Interviewer: The site on this bacterial addiction module antidote protein is mostly helical, with oily and aromatic side chains set among amides and charges. How does a nanobody cover the greasy parts while satisfying the polar ones?

The target sequence is: MKNHKSTSYEEGLMERLKSPEYAANYLKASLDDGIDNFLNALRDVAKAYSFSHVAKKTKLGRESLYKALSKKGNPSISTLNNVLHSVGLKLSVESK

The starting nanobody is: QVQLQESGGGLVQPGGSLRLSCAASGTLSGLFSTGWYRQAPGKERELVASIFLLGLTSYAESVEGRFTISRDNVKNTLYLQMNSLKPEDTAMYYCRDNYHKSWGQGTQVTVSS

The two are predicted to dock like this:
């Protein structure tokens, strides 16, 4: 399957997703709709930083990273923590 | 402050179609994580469809294949195209900007013969 070049609109979104504050709020909002939505959103964030960058920081293969963040993925807490850390974020727990 | 306004609801026969719109004003350029939700009488509000920042979409099982979410970032407008409507789709439909935790006032969809 052929790869697409990003449009200027997608480039603007990718730039915003590299802001840790923007990414954190995007991830929190997606998590409110469940783990599958959270993983979809995290895939967007990882894509903005590039899968190569995140794979290197987490010491995962690129294919393994993509699979872990897919809607059928079930990444370990350790993997999630490492992925979040690689993009300037951390796990936290808040009361409801 | 972001303001959301839903429109496009109405009364429709089973098998019919409607297109809902959600216009945003007072927000940053473009909507953040957004979705359509619905609440039938006596039921809890449920997620119907989501659209993610880079264009991936996701649907509740009950509407997959019949509903299509889309977004126009120039107009700051979210859409829900609803086809093959069934009586169980009857509900008040809401859009939400999850970043600001904002809800619209809703638009009623009623599917009956």
């Amino acid at each position: 399957m052929k790869n697409h070049k990003s449009t200027s609109y997608e480039e603007g979104l990718m730039e915003r997703l590299k802001s840790p504050e923007y990414a954190a709020n995007y991830l929190k909002a997606s998590l409110d709709d469940g783990i599958d939505n959270f993983l979809n959103a995290l895939r967007d964030v990882a894509k903005a930083y590039s899968f190569s960058h995140v794979a290197k920081k987490t010491k995962l293969g690129r294919e393994s990273l993509y699979k872990a963040l897919s809607k059928k993925g079930n990444p370990s807490i350790s993997t999630l923590n490492n992925v979040l850390h690689s993009v300037g974020l951390k796990l936290s727990v808040e009361s409801k | 402050q972001v303001q959301l306004q839903e429109s496009g609801g109405g009364l429709v026969q089973p098998g019919g179609s409607l297109r809902l719109s959600c216009a945003a004003s007072g927000t940053l350029s473009g909507l953040f994580s957004t979705g359509w939700y619905r609440q039938a009488p006596g039921k809890e509000r449920e997620l119907v469809a989501s659209i993610f920042l880079l264009g991936l979409t996701s649907y509740a099982e009950s509407v997959e294949g019949r509903f299509t979410i889309s977004r126009d970032n120039v107009k700051n407008t979210l859409y829900l195209q609803m086809n093959s409507l069934k009586p169980e789709d009857t509900a008040m439909y809401y859009c939400r900007d999850n970043y600001h935790k904002s809800w619209g006032q809703g638009t009623q969809v009623t599917v009956s013969s």

Designer: That depends on the shape and chemistry of each side chain. Every structure and outcome here is computed, and none is measured. Residues are numbered sequentially along each chain, without an antibody numbering scheme.

Interviewer: The starting design is our first reference. In its CDR2, Phe52 rests on target Asn37, Asn40 and Ala41. Leu54 contacts target Leu13, Met14, Leu17, Asp44 and Lys47, and its backbone hydrogen-bonds to Asp44. After F52H/L54W, is predicted binding more or less avid?

Designer: Far less avid. No reliable pose emerges. Tryptophan may be too bulky or histidine too polar, but their effects can't be separated.

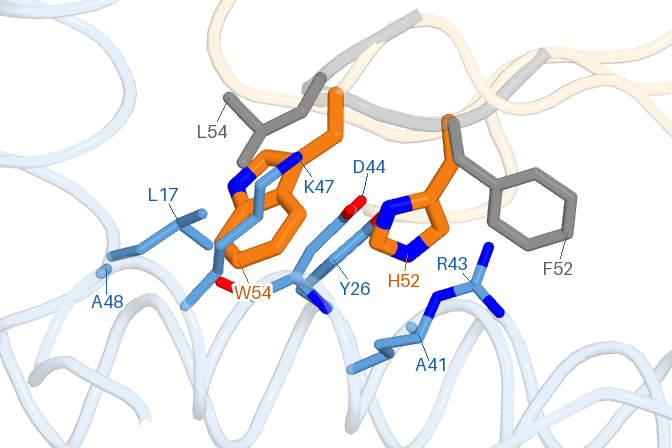
F52H/L54W overlaid on the reference pose near target Leu17, Ala41 and Asp44, with old side chains gray, new ones orange and target residues blue. These views use one predicted model apiece and draw its polar contacts as dashes; the discussion ignores those that don't recur across predictions.

Interviewer: Would L54P, changing only that leucine, be expected to bind less well than the reference?

Designer: Yes, far less well, with no dependable pose. Proline lacks leucine's reach and a backbone NH, so it probably compromises both packing and hydrogen bonding.

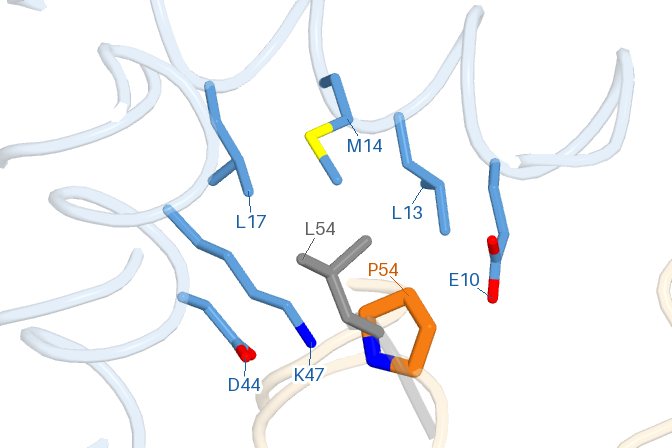
L54P overlaid on the reference pose near target Leu13, Met14 and Asp44.

Interviewer: F52Y/S58H alters that phenylalanine and CDR2's Ser58, which grazes target Asn37 and Asn40. Good or bad for predicted binding?

Designer: Bad. The binder's placement becomes uncertain. There may be no room for the added hydroxyl or the histidine ring.

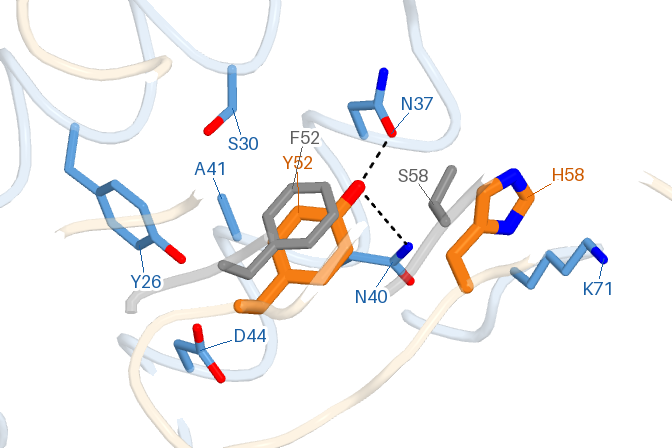
F52Y/S58H near target Asn37, Asn40 and Ala41.

Interviewer: CDR2's Leu53 nestles against target Leu13, Leu17, Tyr22 and Tyr26, with backbone hydrogen bonds to Tyr26 and Asp44. Does L53N/S58N, also replacing that peripheral serine, raise or lower predicted affinity?

Designer: It lowers it sharply, leaving no convincing pose. An amide probably suits those hydrophobic neighbours poorly, though S58N may contribute.

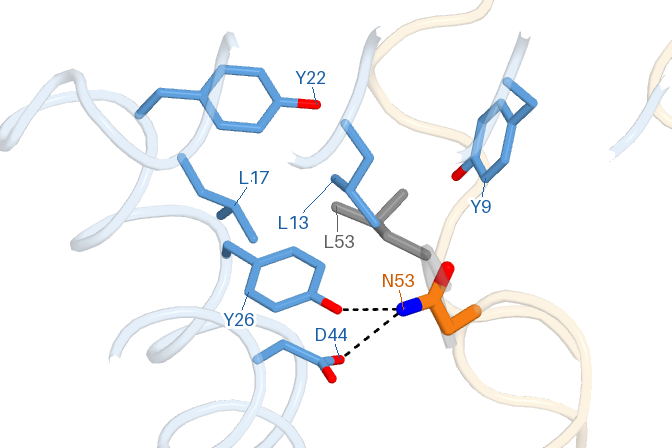
L53N near target Leu13, Leu17, Tyr22 and Tyr26.

Interviewer: F52W/Y99L replaces Phe52 again, along with CDR3's Tyr99, which lies against target Asn25. Would modelled binding be weaker?

Designer: Yes, much weaker, and the pose is unresolved. Crowding at position 52 or losing the ring at 99 could be responsible.

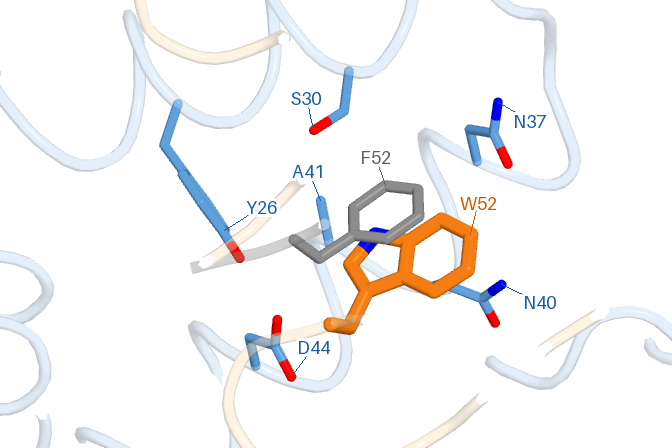
F52W near target Asn37, Asn40 and Ala41.

Interviewer: L53F/Y99V changes the leucine beside the target's tyrosines and the tyrosine on its Asn25. Good or bad in the predictions?

Designer: Bad. The binder shifts. Phe53 leaves target Tyr22 and Tyr26 and picks up Glu10 and Met14, while Val99 meets Tyr22. Binder Leu54 loses target Met14, and binder Asn98 loses target Ala29. The altered shapes seem to disturb the wider fit.

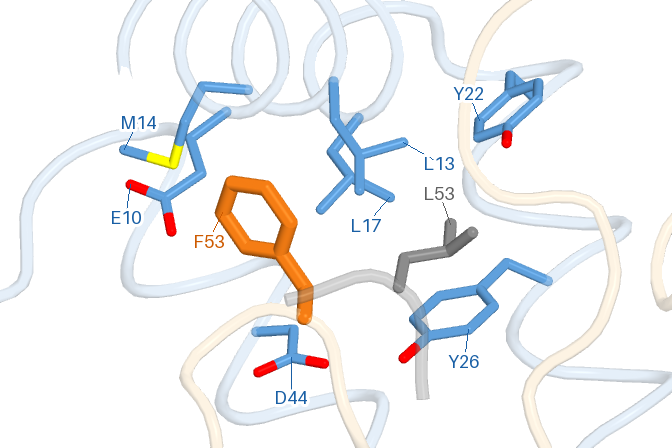
L53F near target Glu10, Met14, Tyr22 and Tyr26.

Interviewer: CDR1's Gly30 has no stable contact, and CDR3's Asn98 leans on target Ala29. After G30W/N98G, is modelled binding more or less avid?

Designer: More avid, so this becomes the reference. Trp30 has no consistent contact in this model, and Gly98 only brushes target Ala29, so contacts don't explain the gain.

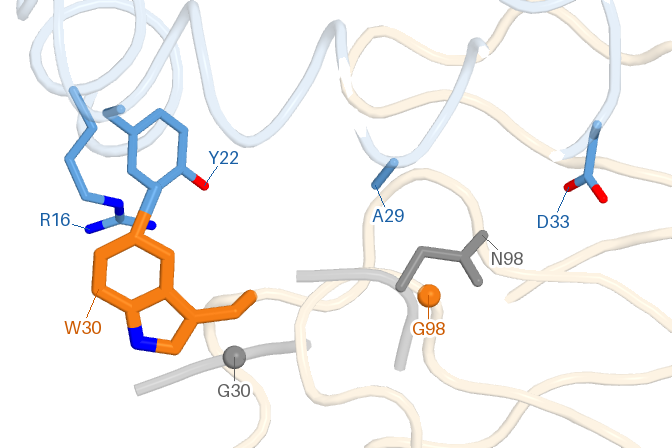
G30W/N98G near target Arg16, Tyr22 and Ala29.

Interviewer: CDR2's Ser50 hydrogen-bonds to target Asn37. Would S50N be predicted to bind less well?

Designer: Yes, less well. Asn50 keeps that bond, so the bond alone isn't enough. Perhaps the longer side chain fits awkwardly.

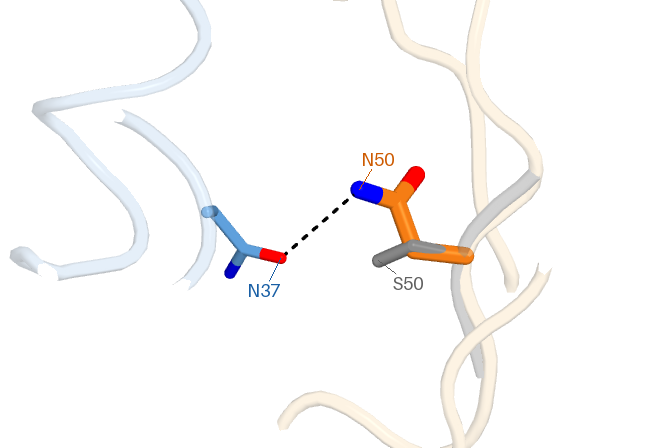
S50N beside target Asn37.

Interviewer: S33E/L53I changes CDR1's Ser33, here skimming target Tyr26 and Ser30, and Leu53 in its hydrophobic cluster. Good or bad for computed binding?

Designer: Very bad, with no trustworthy pose. Isoleucine branches nearer the backbone and may fit poorly, or glutamate's charge may be unwelcome.

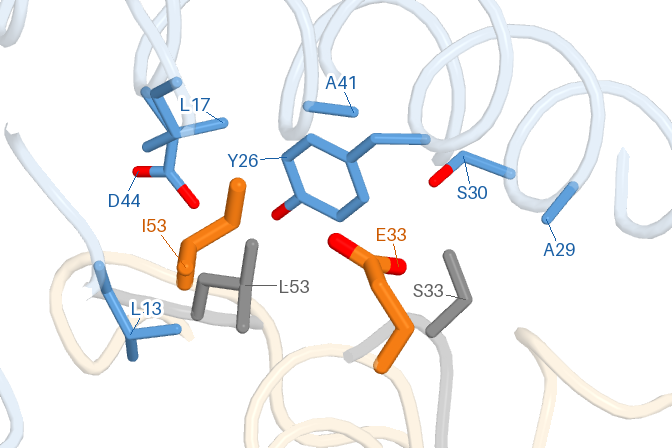
S33E/L53I overlaid on the reference pose near target Leu17, Tyr26 and Ser30.

Interviewer: With L53F alone in that cluster, does predicted binding tighten or loosen?

Designer: It loosens greatly. Phe53 keeps leucine's partners and backbone bonds, but binder Leu54 loses target Leu17. The ring may be displacing its neighbour.

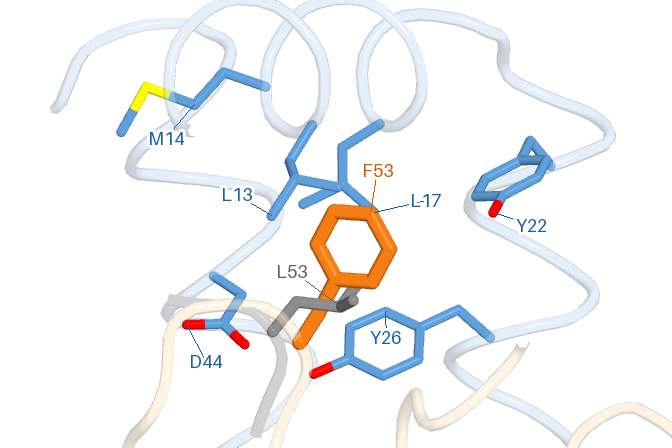
L53F near target Leu13, Leu17, Tyr22 and Tyr26.

Interviewer: Y99W replaces the tyrosine resting on target Asn25. Would it be expected to bind less well than the reference?

Designer: No, better, and it becomes the reference. Trp99 still lies on target Asn25, where its broader ring plausibly covers more surface.

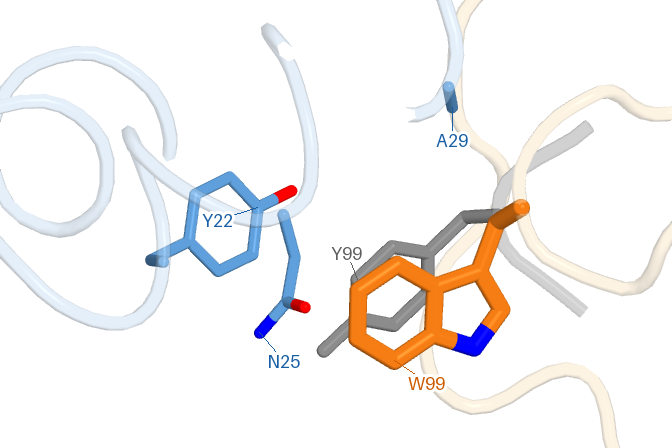
Y99W near target Tyr22, Asn25 and Ala29.

Interviewer: CDR1's Phe32 has no lasting contact in this reference, while Ser50 bonds to target Asn37. Is F32M/S50L good or bad for predicted binding?

Designer: Very bad. Met32 reaches target Asn25, Tyr26 and Ala29, and Leu50 touches Asp33 and Asn37, but the hydrogen bond is gone. Binder Trp30 also loses a contact with target Tyr22 seen in this reference. Grease against polar groups may be costly, though neither change is isolated.

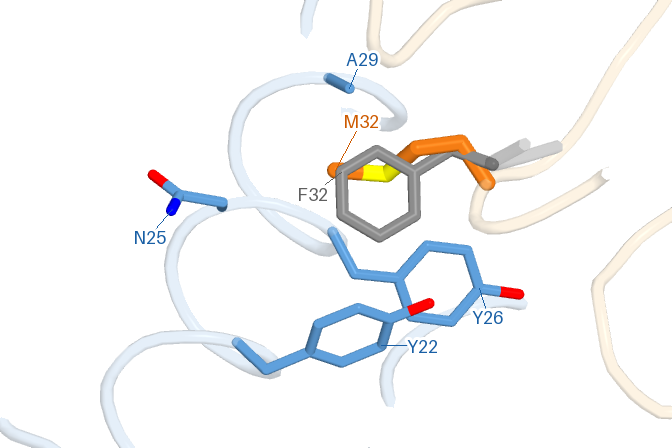
F32M near target Asn25, Tyr26 and Ala29.

Interviewer: Leu54 touches the target's Leu13, Met14 and Leu17, plus its Asp44 and Lys47. After L54R, is modelled binding more or less avid?

Designer: Far less avid, without a credible pose. Arginine could in principle pair with target Asp44, but its charge probably sits badly among the hydrophobic residues and Lys47.

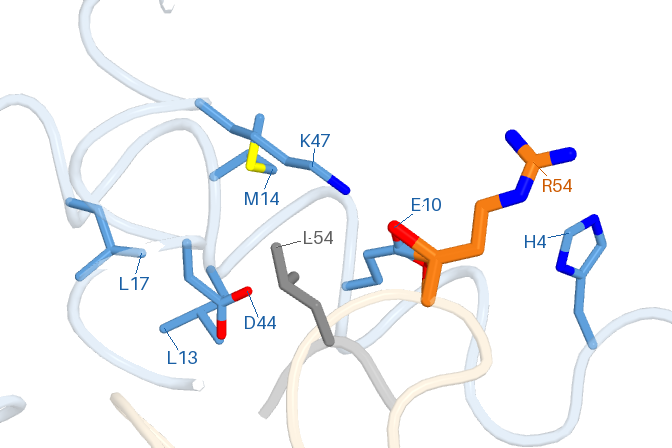
L54R overlaid on the reference pose near target Met14, Asp44 and Lys47.

Interviewer: F32L/Y59S changes the unengaged Phe32 and CDR2's Tyr59, which just reaches target Lys71. Would predicted binding suffer?

Designer: No, it is about the same, and the reference stays. Leu32 settles against target Tyr22 and Tyr26, while Ser59 has no stable partner. Both changes may be tolerated, or they may offset each other.

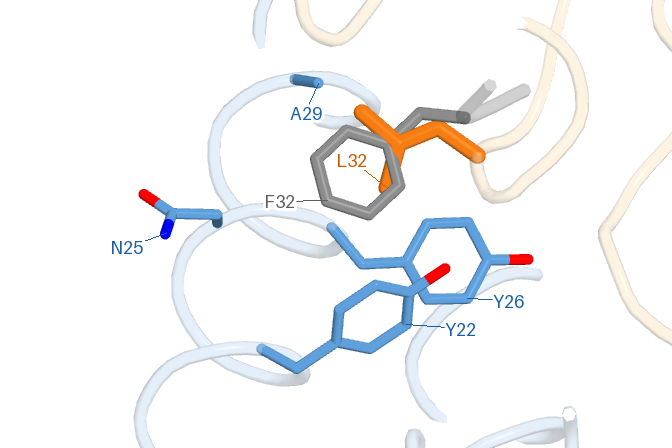
F32L near target Tyr22 and Tyr26.

Interviewer: Binder Ser33 now rests on target Tyr26, and Ser50 still bonds to target Asn37. Good or bad in the predictions: S33V/S50T?

Designer: Good, and both changes carry forward into the new reference. Thr50 keeps the bond, Val33 makes no regular contact, and binder Arg96 gains a salt bridge to target Asp32. The branched side chains might steady the binding surface, but neither earns the credit alone.

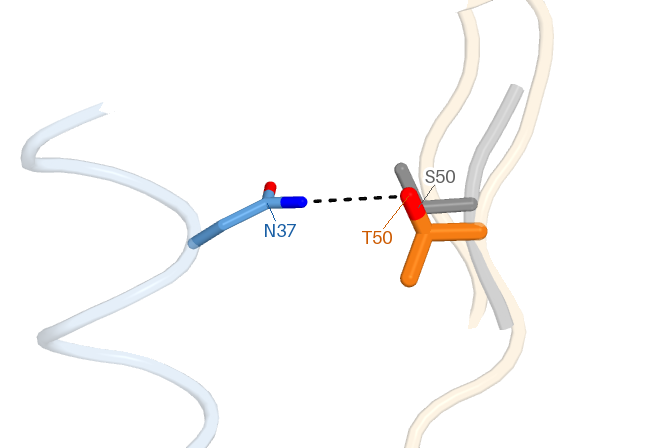
S50T beside target Asn37.

Interviewer: In CDR1, Leu28 has no steady partner and Trp30 lies on target Tyr22. After L28I/W30P, is predicted binding more or less avid?

Designer: Apparently neither, so the reference stands. Ile28 remains unengaged and Pro30 also meets target Tyr22, suggesting that this contact doesn't require a large ring.

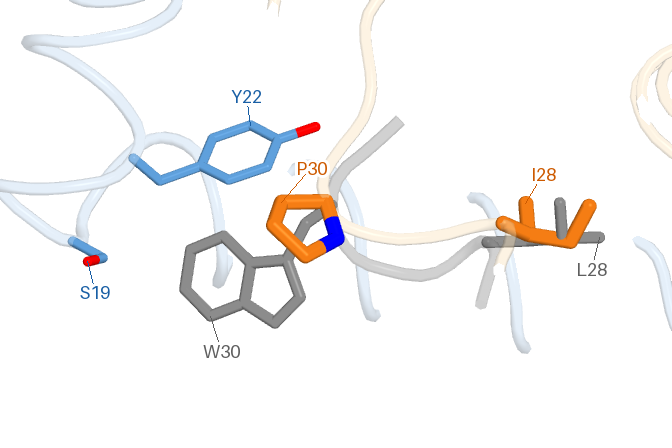
L28I/W30P near target Ser19 and Tyr22.

Interviewer: Binder Phe52 covers target Asn37 and Asn40, and Gly98 brushes target Ala29. Would F52D/G98S be expected to bind less well?

Designer: Yes, far less well, and no clear pose forms. Aspartate removes the ring and brings negative charge near target Asp44, a plausible cause, although serine may contribute.

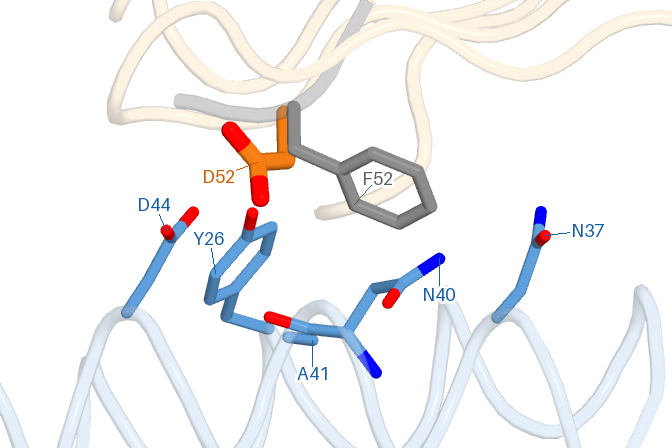
F52D overlaid on the reference pose near target Asn37, Asn40 and Asp44.

Interviewer: Binder Phe32 now contacts target Tyr22, Asn25 and Tyr26, with Gly98 still near target Ala29. Is F32V/G98L good or bad for modelled binding?

Designer: Bad. Val32 hardly reaches target Tyr22. Leu98 presses on target Ala29 and Trp99 gains target Tyr26, but Arg96 loses its salt bridge. The lost aromatic packing and charge pairing probably outweigh the additions.

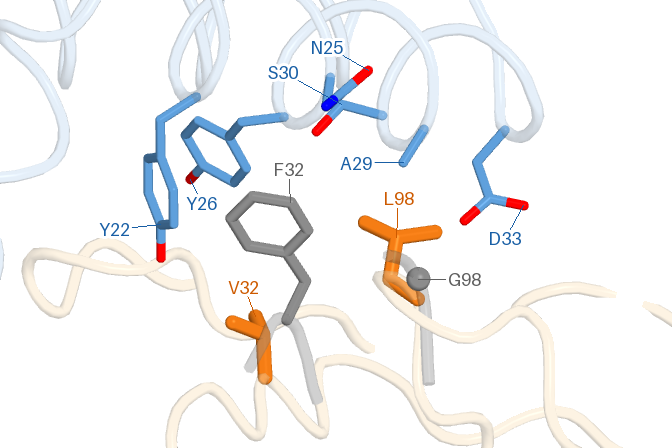
F32V/G98L near target Tyr22, Tyr26 and Ala29.

Interviewer: Which design is best overall?

Designer: The one carrying G30W/S33V/S50T/N98G/Y99W. It is predicted to bind far better than the start, with a confidently modelled interface.

Its sequence is: QVQLQESGGGLVQPGGSLRLSCAASGTLSWLFVTGWYRQAPGKERELVATIFLLGLTSYAESVEGRFTISRDNVKNTLYLQMNSLKPEDTAMYYCRDGWHKSWGQGTQVTVSS

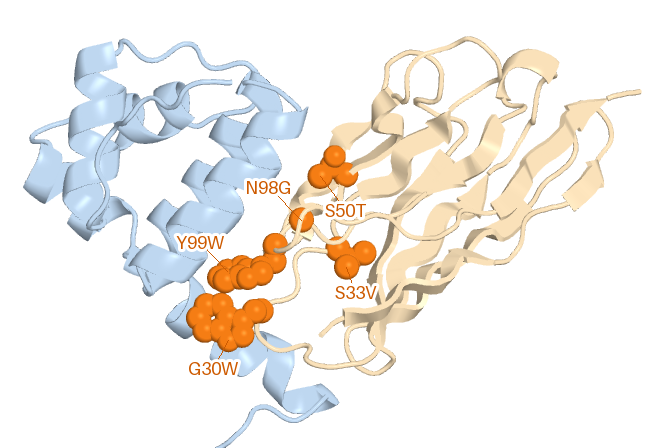
The final complex, with the target pale blue, the binder pale orange and changed side chains as orange spheres.

Interviewer: What does this target want from a binder?

Designer: The predictions favor keeping CDR2's hydrophobic core. Leu53 and Leu54 cover the target patch around Leu13, Met14, Leu17, Tyr22 and Tyr26, with backbone bonds to Tyr26 and Asp44, while Phe52 lies across target Asn37 and Asn40. Every design altering those binder residues fares worse, although Phe52 never changes alone.

Around that core, they favor a small hydroxyl side chain at 50 for target Asn37, and tryptophan at 99 against target Glu21, Tyr22 and Asn25. Position 32 seems suited to phenylalanine or leucine, and glycine at 98 and valine at 33 each arrive in a favorable pair. Binder Arg96 and Lys101 complement target Asp32, while framework Tyr37 hydrogen-bonds to target Asp33. The predictions argue against extra bulk at 50 or 53, and against proline or arginine at 54.